# Side-chain swaps in a nanobody against a phage tail protein

The surface this nanobody covers, on a phage tail protein from Staphylococcaceae, is mostly helical. It mixes exposed hydrophobic side chains with glutamates, glutamines and a lysine.

Target sequence: MAKQTRKITLLINDKEETFFSNFSPAKNIFKAQKLFSRLEAEPEKEMEVIEEILDFIAKDVYNAEFTKDDILEGIDSADFMEELQIQLMLVMTRDVEGLKKQALQAQQ

Starting nanobody: QVKLEESGGGLVQAGGSLRLSCAASGSYLFGIIMGWFRQAPGKEREFVADIRFLRSHQYYADSVKGRFTIYRDNYKNTVYLQMNSLKPEDTAVYYCNALGLANQKDYWGQGTQVTVSS

The predicted pose of the binder on its target:
Amino acid sequence: MAKQTRKITLLINDKEETFFSNFSPAKNIFKAQKLFSRLEAEPEKEMEVIEEILDFIAKDVYNAEFTKDDILEGIDSADFMEELQIQLMLVMTRDVEGLKKQALQAQQ
Amino acid sequence: QVKLEESGGGLVQAGGSLRLSCAASGSYLFGIIMGWFRQAPGKEREFVADIRFLRSHQYYADSVKGRFTIYRDNYKNTVYLQMNSLKPEDTAVYYCNALGLANQKDYWGQGTQVTVSS
Repeated sequence: MAKQTRKITLLINDKEETFFSNFSPAKNIFKAQKLFSRLEAEPEKEMEVIEEILDFIAKDVYNAEFTKDDILEGIDSADFMEELQIQLMLVMTRDVEGLKKQALQAQQ
Repeated sequence: QVKLEESGGGLVQAGGSLRLSCAASGSYLFGIIMGWFRQAPGKEREFVADIRFLRSHQYYADSVKGRFTIYRDNYKNTVYLQMNSLKPEDTAVYYCNALGLANQKDYWGQGTQVTVSS
């Protein structure tokens, strides 16, 4: 089964740098799910939650290979929110096809 | 809870086009993956297409690749399926599906009939 590679590309000092996350402990799944839920439940704290997501990605997912400010400066603003969604998805699962196959079987 | 409302089905001649729509509402809408499945009479429900993020990462079944296009409204959880060059074998009930990544739950619409006559 092919799974997506957990990686992020940031523009740092006018160069594209790609970082890889090869291991993510299971506790990160629960933190990612909690952060998603807070964006919906706490809309008045959206920026605070986004900063927590950035800290989580930089520190817990990529082992402090870069900072949250590197993310804020290294991704075009038009792509920023989509990249956060991608990174949180890659923490929670890299096998979306498997999840949908299980759901389809439950429907049949 | 996510609720899905489908529209856009109908009867069309072979070679024609239809556009399906599905709007998601409720909770856990951030980070949902939306798409389409279909079920022809006497067959198992099969994957058609999904879109995993706002405007990128589209995936298609081989049988519809190049003919169908899935896309998502920018600020809303509404997904569209543009179906071109329709064939009689595309006849099926089309179901909207959403996978909530935050809660790991699947949601299904009620289905919309697409009938392609020869």

Nothing here is measured in a lab: every structure and outcome is a computed prediction. Numbering runs sequentially along each chain and follows no antibody scheme.

At the start, the binder's CDR1 loop lies by target F36, L39 and E40, CDR2 gathers around target E82, and CDR3 reaches from target F36 to A103. Each mutant is compared with the template, the best design so far, and its swaps are carried forward only where stated.

## G26S, Y28F and R52E

In CDR1, G26 grazes target E40, and Y28 makes a backbone hydrogen bond to it. In CDR2, R52 rests on target V96 and forms a salt bridge with target E97.

The mutant is predicted to associate far less readily than the template. It has no reliable pose to inspect. Placing a glutamate beside target E97 plausibly turns attraction into repulsion, though that swap is not isolated.

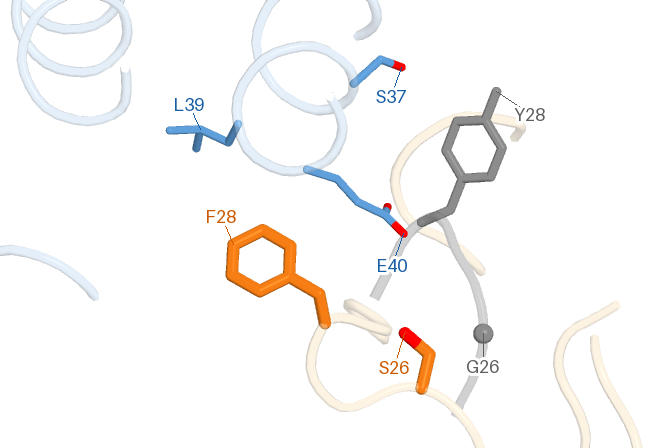
Y28F and G26S overlaid on the template pose near target S37, L39 and E40, with old side chains gray, new ones orange and target residues blue. These views use one predicted model apiece and draw its polar contacts as dashes; a bond that most other predictions lack is treated as absent in the text.

## S27L

S27 in CDR1 only brushes target E40.

With leucine introduced, predicted affinity falls sharply, and the binder's placement becomes uncertain. A larger, greasy side chain probably suits this spot beside a carboxylate poorly. Even a residue with little contact can be sensitive to change.

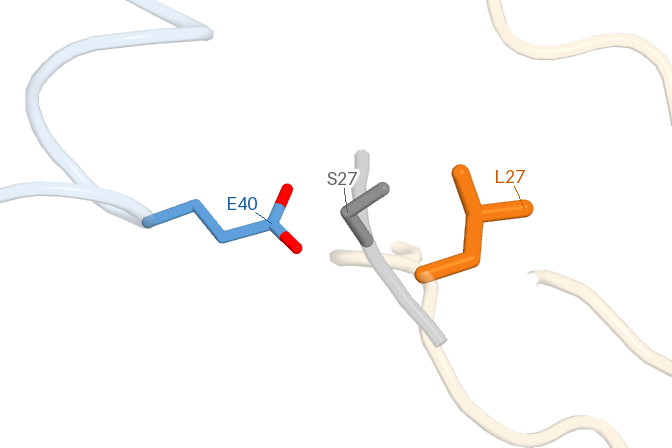
S27L overlaid on the template pose beside target E40.

## I32Y, L54I and D106Y

I32 in CDR1 has no lasting contact, L54 in CDR2 skims target E82 and Q85, and D106 in CDR3 sits against target A103.

Predicted binding goes up, and this mutant becomes the template. Y32 hydrogen-bonds to target E40. I54 lies against target M81 and E82, with a backbone hydrogen bond to Q85. Y106 covers target A103 and L104, with a backbone hydrogen bond to Q107. Binder S27 and Y28 also gain hydrogen bonds, to target E40 and E46 respectively, while the framework loses contact with target L104. All three new residues engage more of the surface, so any of them may contribute.

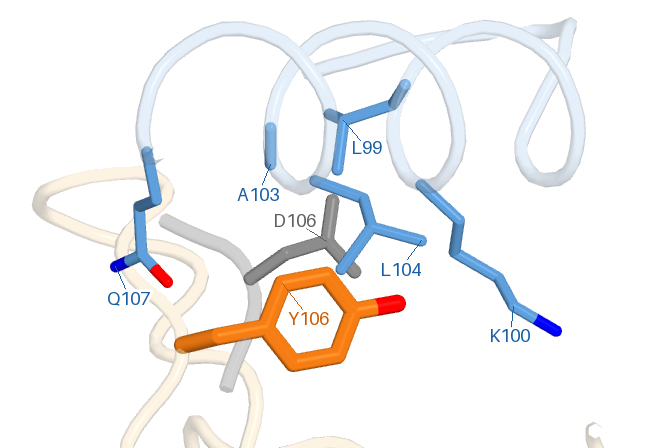
D106Y with target K100, A103, L104 and Q107.

## S27V, L29I and L99A

S27 now hydrogen-bonds to target E40, nearby L29 grazes target Q85, and binder L99 in CDR3 leans on target L99 and K100.

This binder is expected to be far looser than the template, and no dependable complex emerges. Valine lacks serine's hydroxyl and alanine offers little packing surface, so either could be responsible.

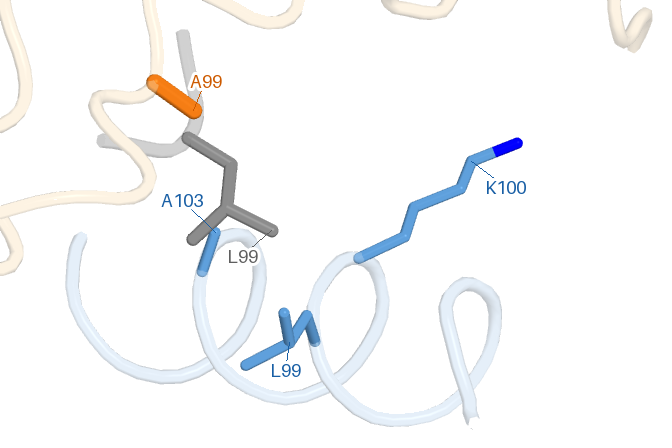
Binder L99A with target L99, K100 and A103.

## S27F, I54R and Y106M

S27 bonds to target E40, I54 contacts target M81, E82 and Q85, and Y106 lies over target A103 and L104.

The mutant associates far less readily in the prediction, which cannot place it confidently. Bulk at position 27 is a suspect, given S27L, but the other swaps may also disturb packing.

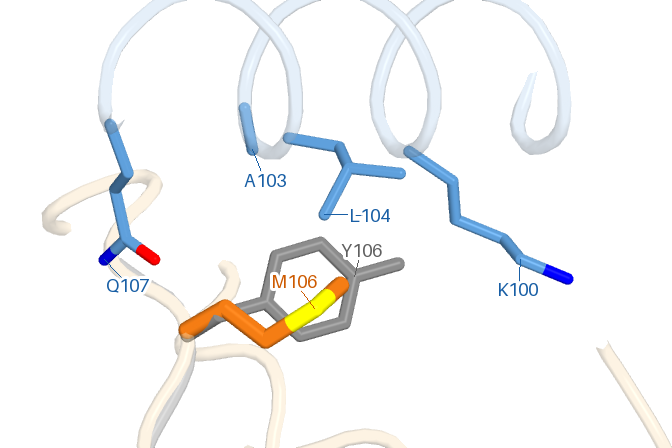
Y106M overlaid on the template pose near target A103, L104 and Q107.

## Y28R, F30R and S56G

Y28 touches target L39 and E46. F30 in CDR1 nestles among target F36, L39, M81, L84 and Q85, while S56 in CDR2 hydrogen-bonds to target E82.

With these swaps, computed affinity drops steeply, leaving no trustworthy pose. Burying arginine's charge in the hydrophobic site around F30 is probably costly, and glycine removes a bonding hydroxyl.

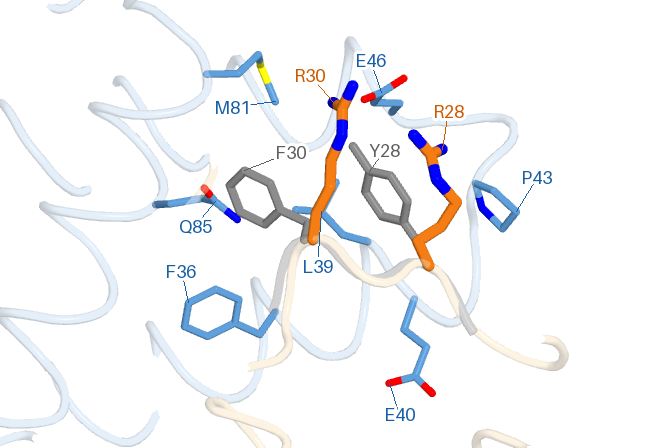
F30R and Y28R overlaid on the template pose near target F36, L39, E46 and M81.

## Y28S, I54M and Y106H

Y28 hydrogen-bonds to target E46 and rests on target L39. I54 meets target M81, E82 and Q85, and Y106 spans target A103, L104 and Q107.

Modelled binding is down by a wide margin. S28 hardly reaches target E46, and H106 keeps only target A103, whereas M54 preserves the isoleucine's contacts. The loss therefore seems to come from replacing one or both tyrosines with smaller residues.

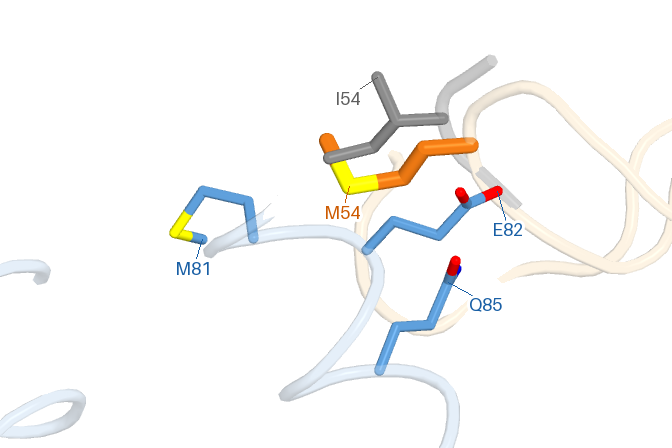
I54M with target M81, E82 and Q85.

## S56D, L99V and Y106A

S56 bonds to target E82, binder L99 contacts target L99 and K100, and Y106 covers target A103 and L104.

The prediction is a much looser binder with no settled placement. Aspartate may repel target E82, while the two shorter CDR3 side chains likely give up packing.

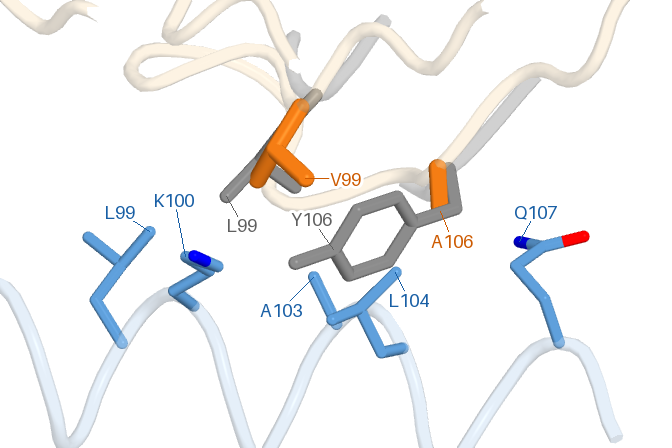
Binder Y106A and L99V with target L99, K100, A103 and L104.

## G31F, S56E and Q104D

G31 in CDR1 brushes target F36, and S56 bonds to target E82. Q104 in CDR3 lightly touches target Q33, M92, L99 and A103.

This mutant is predicted to associate far less readily, and its contacts cannot be assigned. Another acid facing target E82 is one possible cause, and crowding by a ring in place of glycine is another.

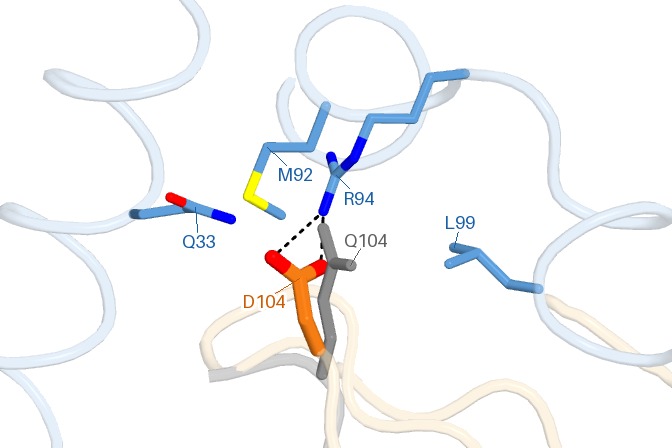
Q104D with target Q33, M92, R94 and L99.

## Q104L

Here Q104, with its glancing contacts to target Q33, M92, L99 and A103, changes alone.

With leucine introduced, predicted affinity rises, and the swap joins the template. Binder L104 settles against target L99, which binder L99 no longer contacts. F30 gains target L88 and framework F37 regains target L104, although Y28 loses its bond to target E46. A nonpolar side chain probably suits these largely hydrophobic neighbors better than an amide does.

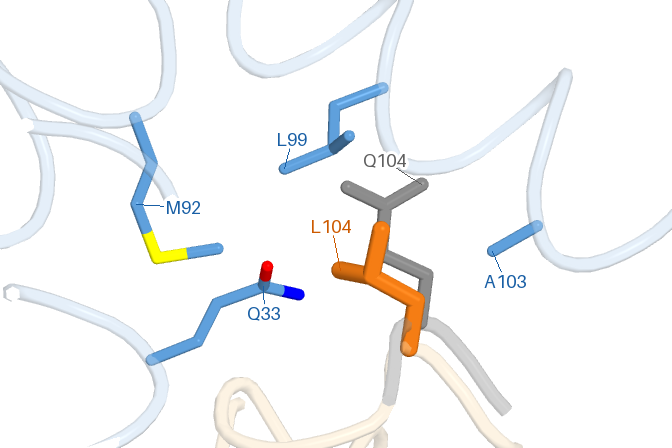
Q104L with target Q33, M92, L99 and A103.

## L99Y

Binder L99 now rests only on target K100.

Predicted binding is down against the template. Y99 reaches target L99, K100 and A103, but binder L101 loses target M92, and Y106 loses a hydrogen bond to the backbone of target K100. The ring may win its extra contacts by displacing its CDR3 neighbors.

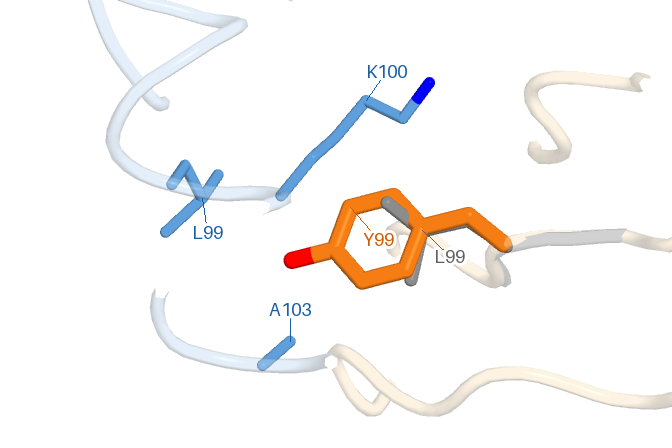
Binder L99Y with target L99, K100 and A103.

## Y28R

In the current template, Y28 only skims target E46 and M81.

The mutant is expected to be about as tight as the template, which stays unchanged. R28 just grazes target P43 and E46, so the swap appears to exchange one marginal contact for another.

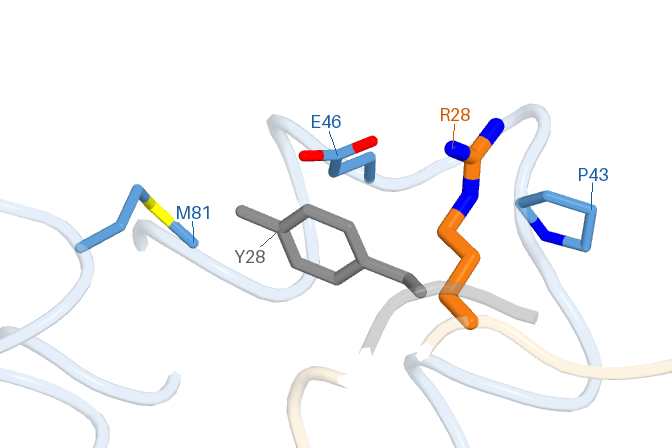
Y28R with target P43, E46 and M81.

## F30Y, R52N and Y106N

F30 occupies the hydrophobic site between target F36 and L88. R52 contacts target Q4, V96 and E97, and Y106 runs along the target from K100 to Q107.

With these swaps, modelled affinity falls a long way, and no reliable pose remains. A buried hydroxyl at 30, a lost salt bridge at 52 and a missing ring at 106 could each contribute.

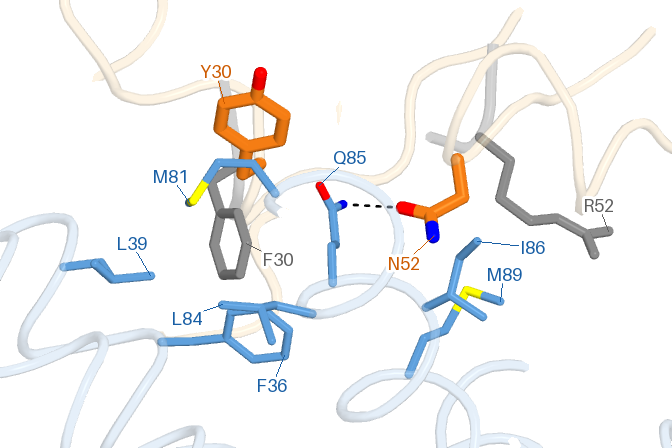
F30Y and R52N with target F36, L39, M81, L84 and M89.

## Y28R, F30I and S56G

Y28 lies loosely by target E46, F30 contacts target F36, L39, M81, L84, Q85 and L88, and S56 bonds to target E82.

Computed binding is sharply down. R28 forms a salt bridge with target E46, but I30 retains only target L39 and Q85. G56 lets go of the target, and I54 loses its packing too. Weakening both loops apparently outweighs the new charge pair.

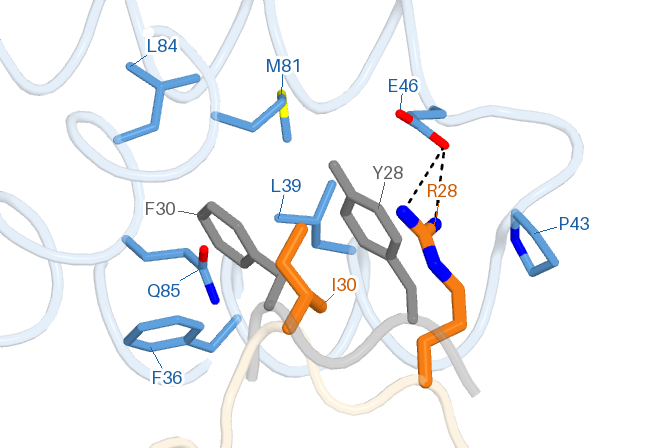
F30I and Y28R with target F36, L39, E46 and Q85.

## F30I, R55D and L99Y

F30 fills its hydrophobic site, R55 in CDR2 forms salt bridges with target D79 and E82, and binder L99 leans on target K100.

The mutant is predicted to associate far less readily, with no clear binding position. Aspartate probably repels the two target acids, although L99Y is already unfavorable alone and F30I may add to the cost.

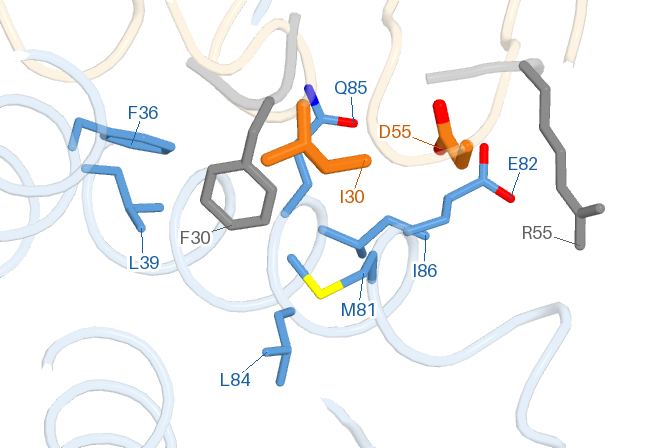
F30I and R55D overlaid on the template pose near target F36, M81, E82 and Q85.

## F30I

This single swap replaces the ring lying among target F36, L39, M81, L84, Q85 and L88.

The binder is predicted to be looser than the template. I30 keeps target L84 and Q85, including the backbone hydrogen bond, but loses the rest. Isoleucine is hydrophobic, yet it seems too short to span the site.

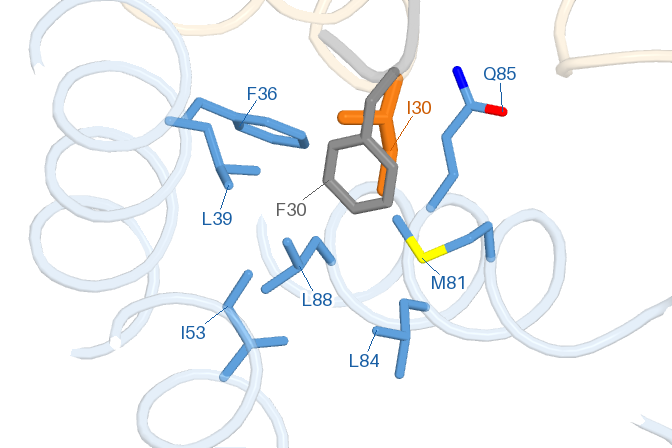
F30I with target F36, L39, M81, L84, Q85 and L88.

## G31P

G31 makes only passing contact with target F36.

With proline introduced, predicted affinity plunges, and the pose is uncertain. That slight contact does not explain the loss. Proline restricts the backbone, so it may prevent the loop shape that positions binder F30 and Y32.

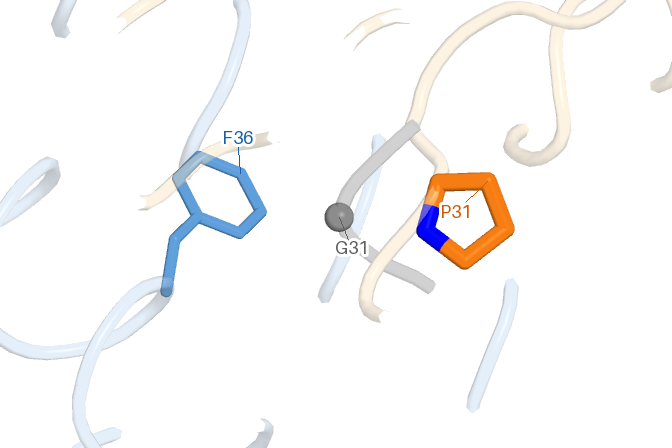
G31P overlaid on the template pose beside target F36.

## Y28R, F53Y and K105Q

Y28 brushes target E46 and M81. F53 in CDR2 lies across target E82, Q85, I86 and M89, and K105 in CDR3 grazes target Q107.

Predicted binding is up, and all three swaps enter the template. R28 forms a salt bridge with target E46, Y53 and Q105 keep their predecessors' contacts, and binder L101 loses target M92. The salt bridge may help, but Y28R alone makes little difference, so the contacts leave the source of the gain unresolved.

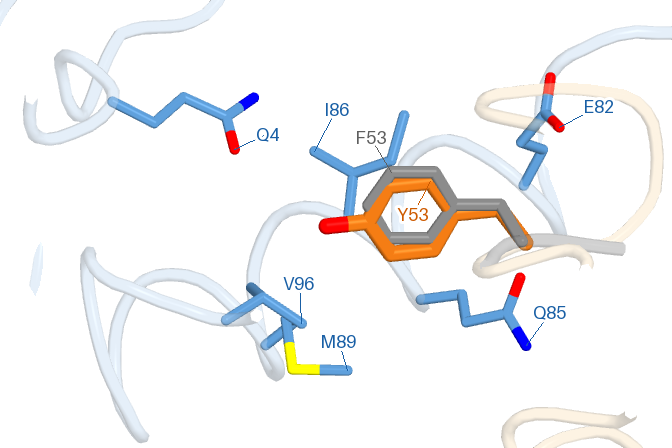
F53Y with target Q4, E82, Q85, I86 and M89.

## F30I, L99Y and N103T

F30 still spans its hydrophobic site, binder L99 rests on target K100, and N103 in CDR3 has no persistent contact.

This binder is expected to be looser than the template. I30 holds only target M81 and Q85, and T103 makes no steady contact. Y99 spreads over target L99, K100 and A103, while binder L104 loses target L99 and Y106 loses its bond to target K100. F30I and L99Y are each unfavorable alone and probably explain the decline.

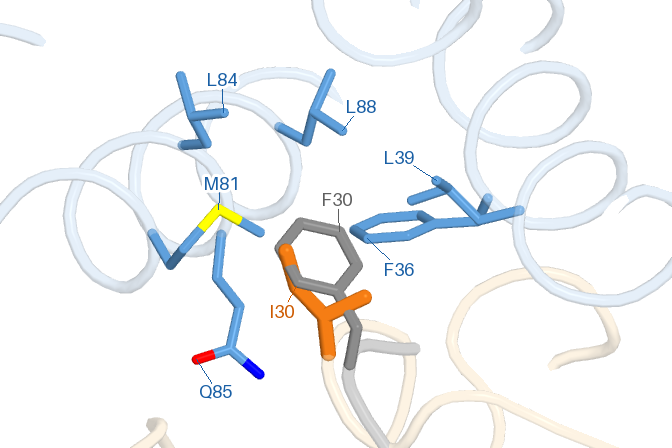
F30I with target F36, L39, M81, L84, Q85 and L88.

## The resulting design

The best design overall carries Y28R, I32Y, F53Y, L54I, Q104L, K105Q and D106Y. It is predicted to bind far better than the starting nanobody, with a confidently modelled interface.

Final sequence: QVKLEESGGGLVQAGGSLRLSCAASGSRLFGYIMGWFRQAPGKEREFVADIRYIRSHQYYADSVKGRFTIYRDNYKNTVYLQMNSLKPEDTAVYYCNALGLANLQYYWGQGTQVTVSS

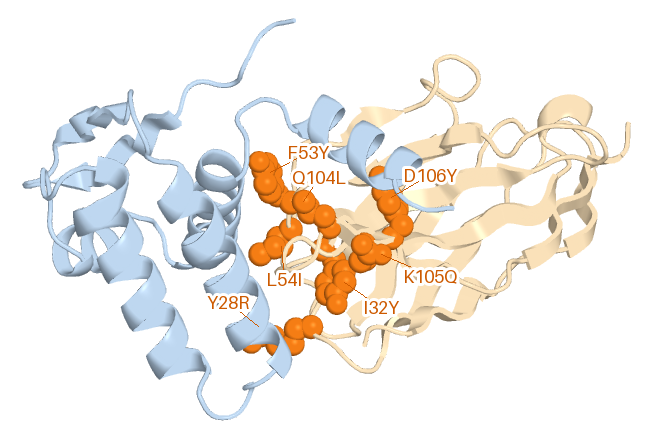
The whole final complex, with the target pale blue, the binder pale orange and side chains that differ from the start as orange spheres.

## What this target wants from a binder

In CDR1, the predictions favor phenylalanine at 30, filling the site lined by target F36, L39, M81, L84 and L88. They also favor glycine at 31 and a small polar serine at 27, which joins Y32 in hydrogen-bonding to target E40. Position 28 accepts tyrosine or arginine near target E46.

In CDR2, the favored design complements the target's acids: R52 pairs with target E97, R55 with target D79 and E82, and the S56 hydroxyl with target E82. An aromatic ring at 53 and isoleucine at 54 cover the adjoining helix surface. These preferences are less certain, because they all come from combined swaps.

In CDR3, the predictions favor leucines at 99 and 104, against target K100 and L99 respectively, and single swaps support both. Tyrosine at 106, over target A103 and L104, is supported only in combinations.

The predictions argue against bulk at 27, a smaller or more polar residue at 30, proline at 31 and tyrosine at 99. More tentatively, they disfavor acids at 52, 55 or 56 and smaller side chains at 106.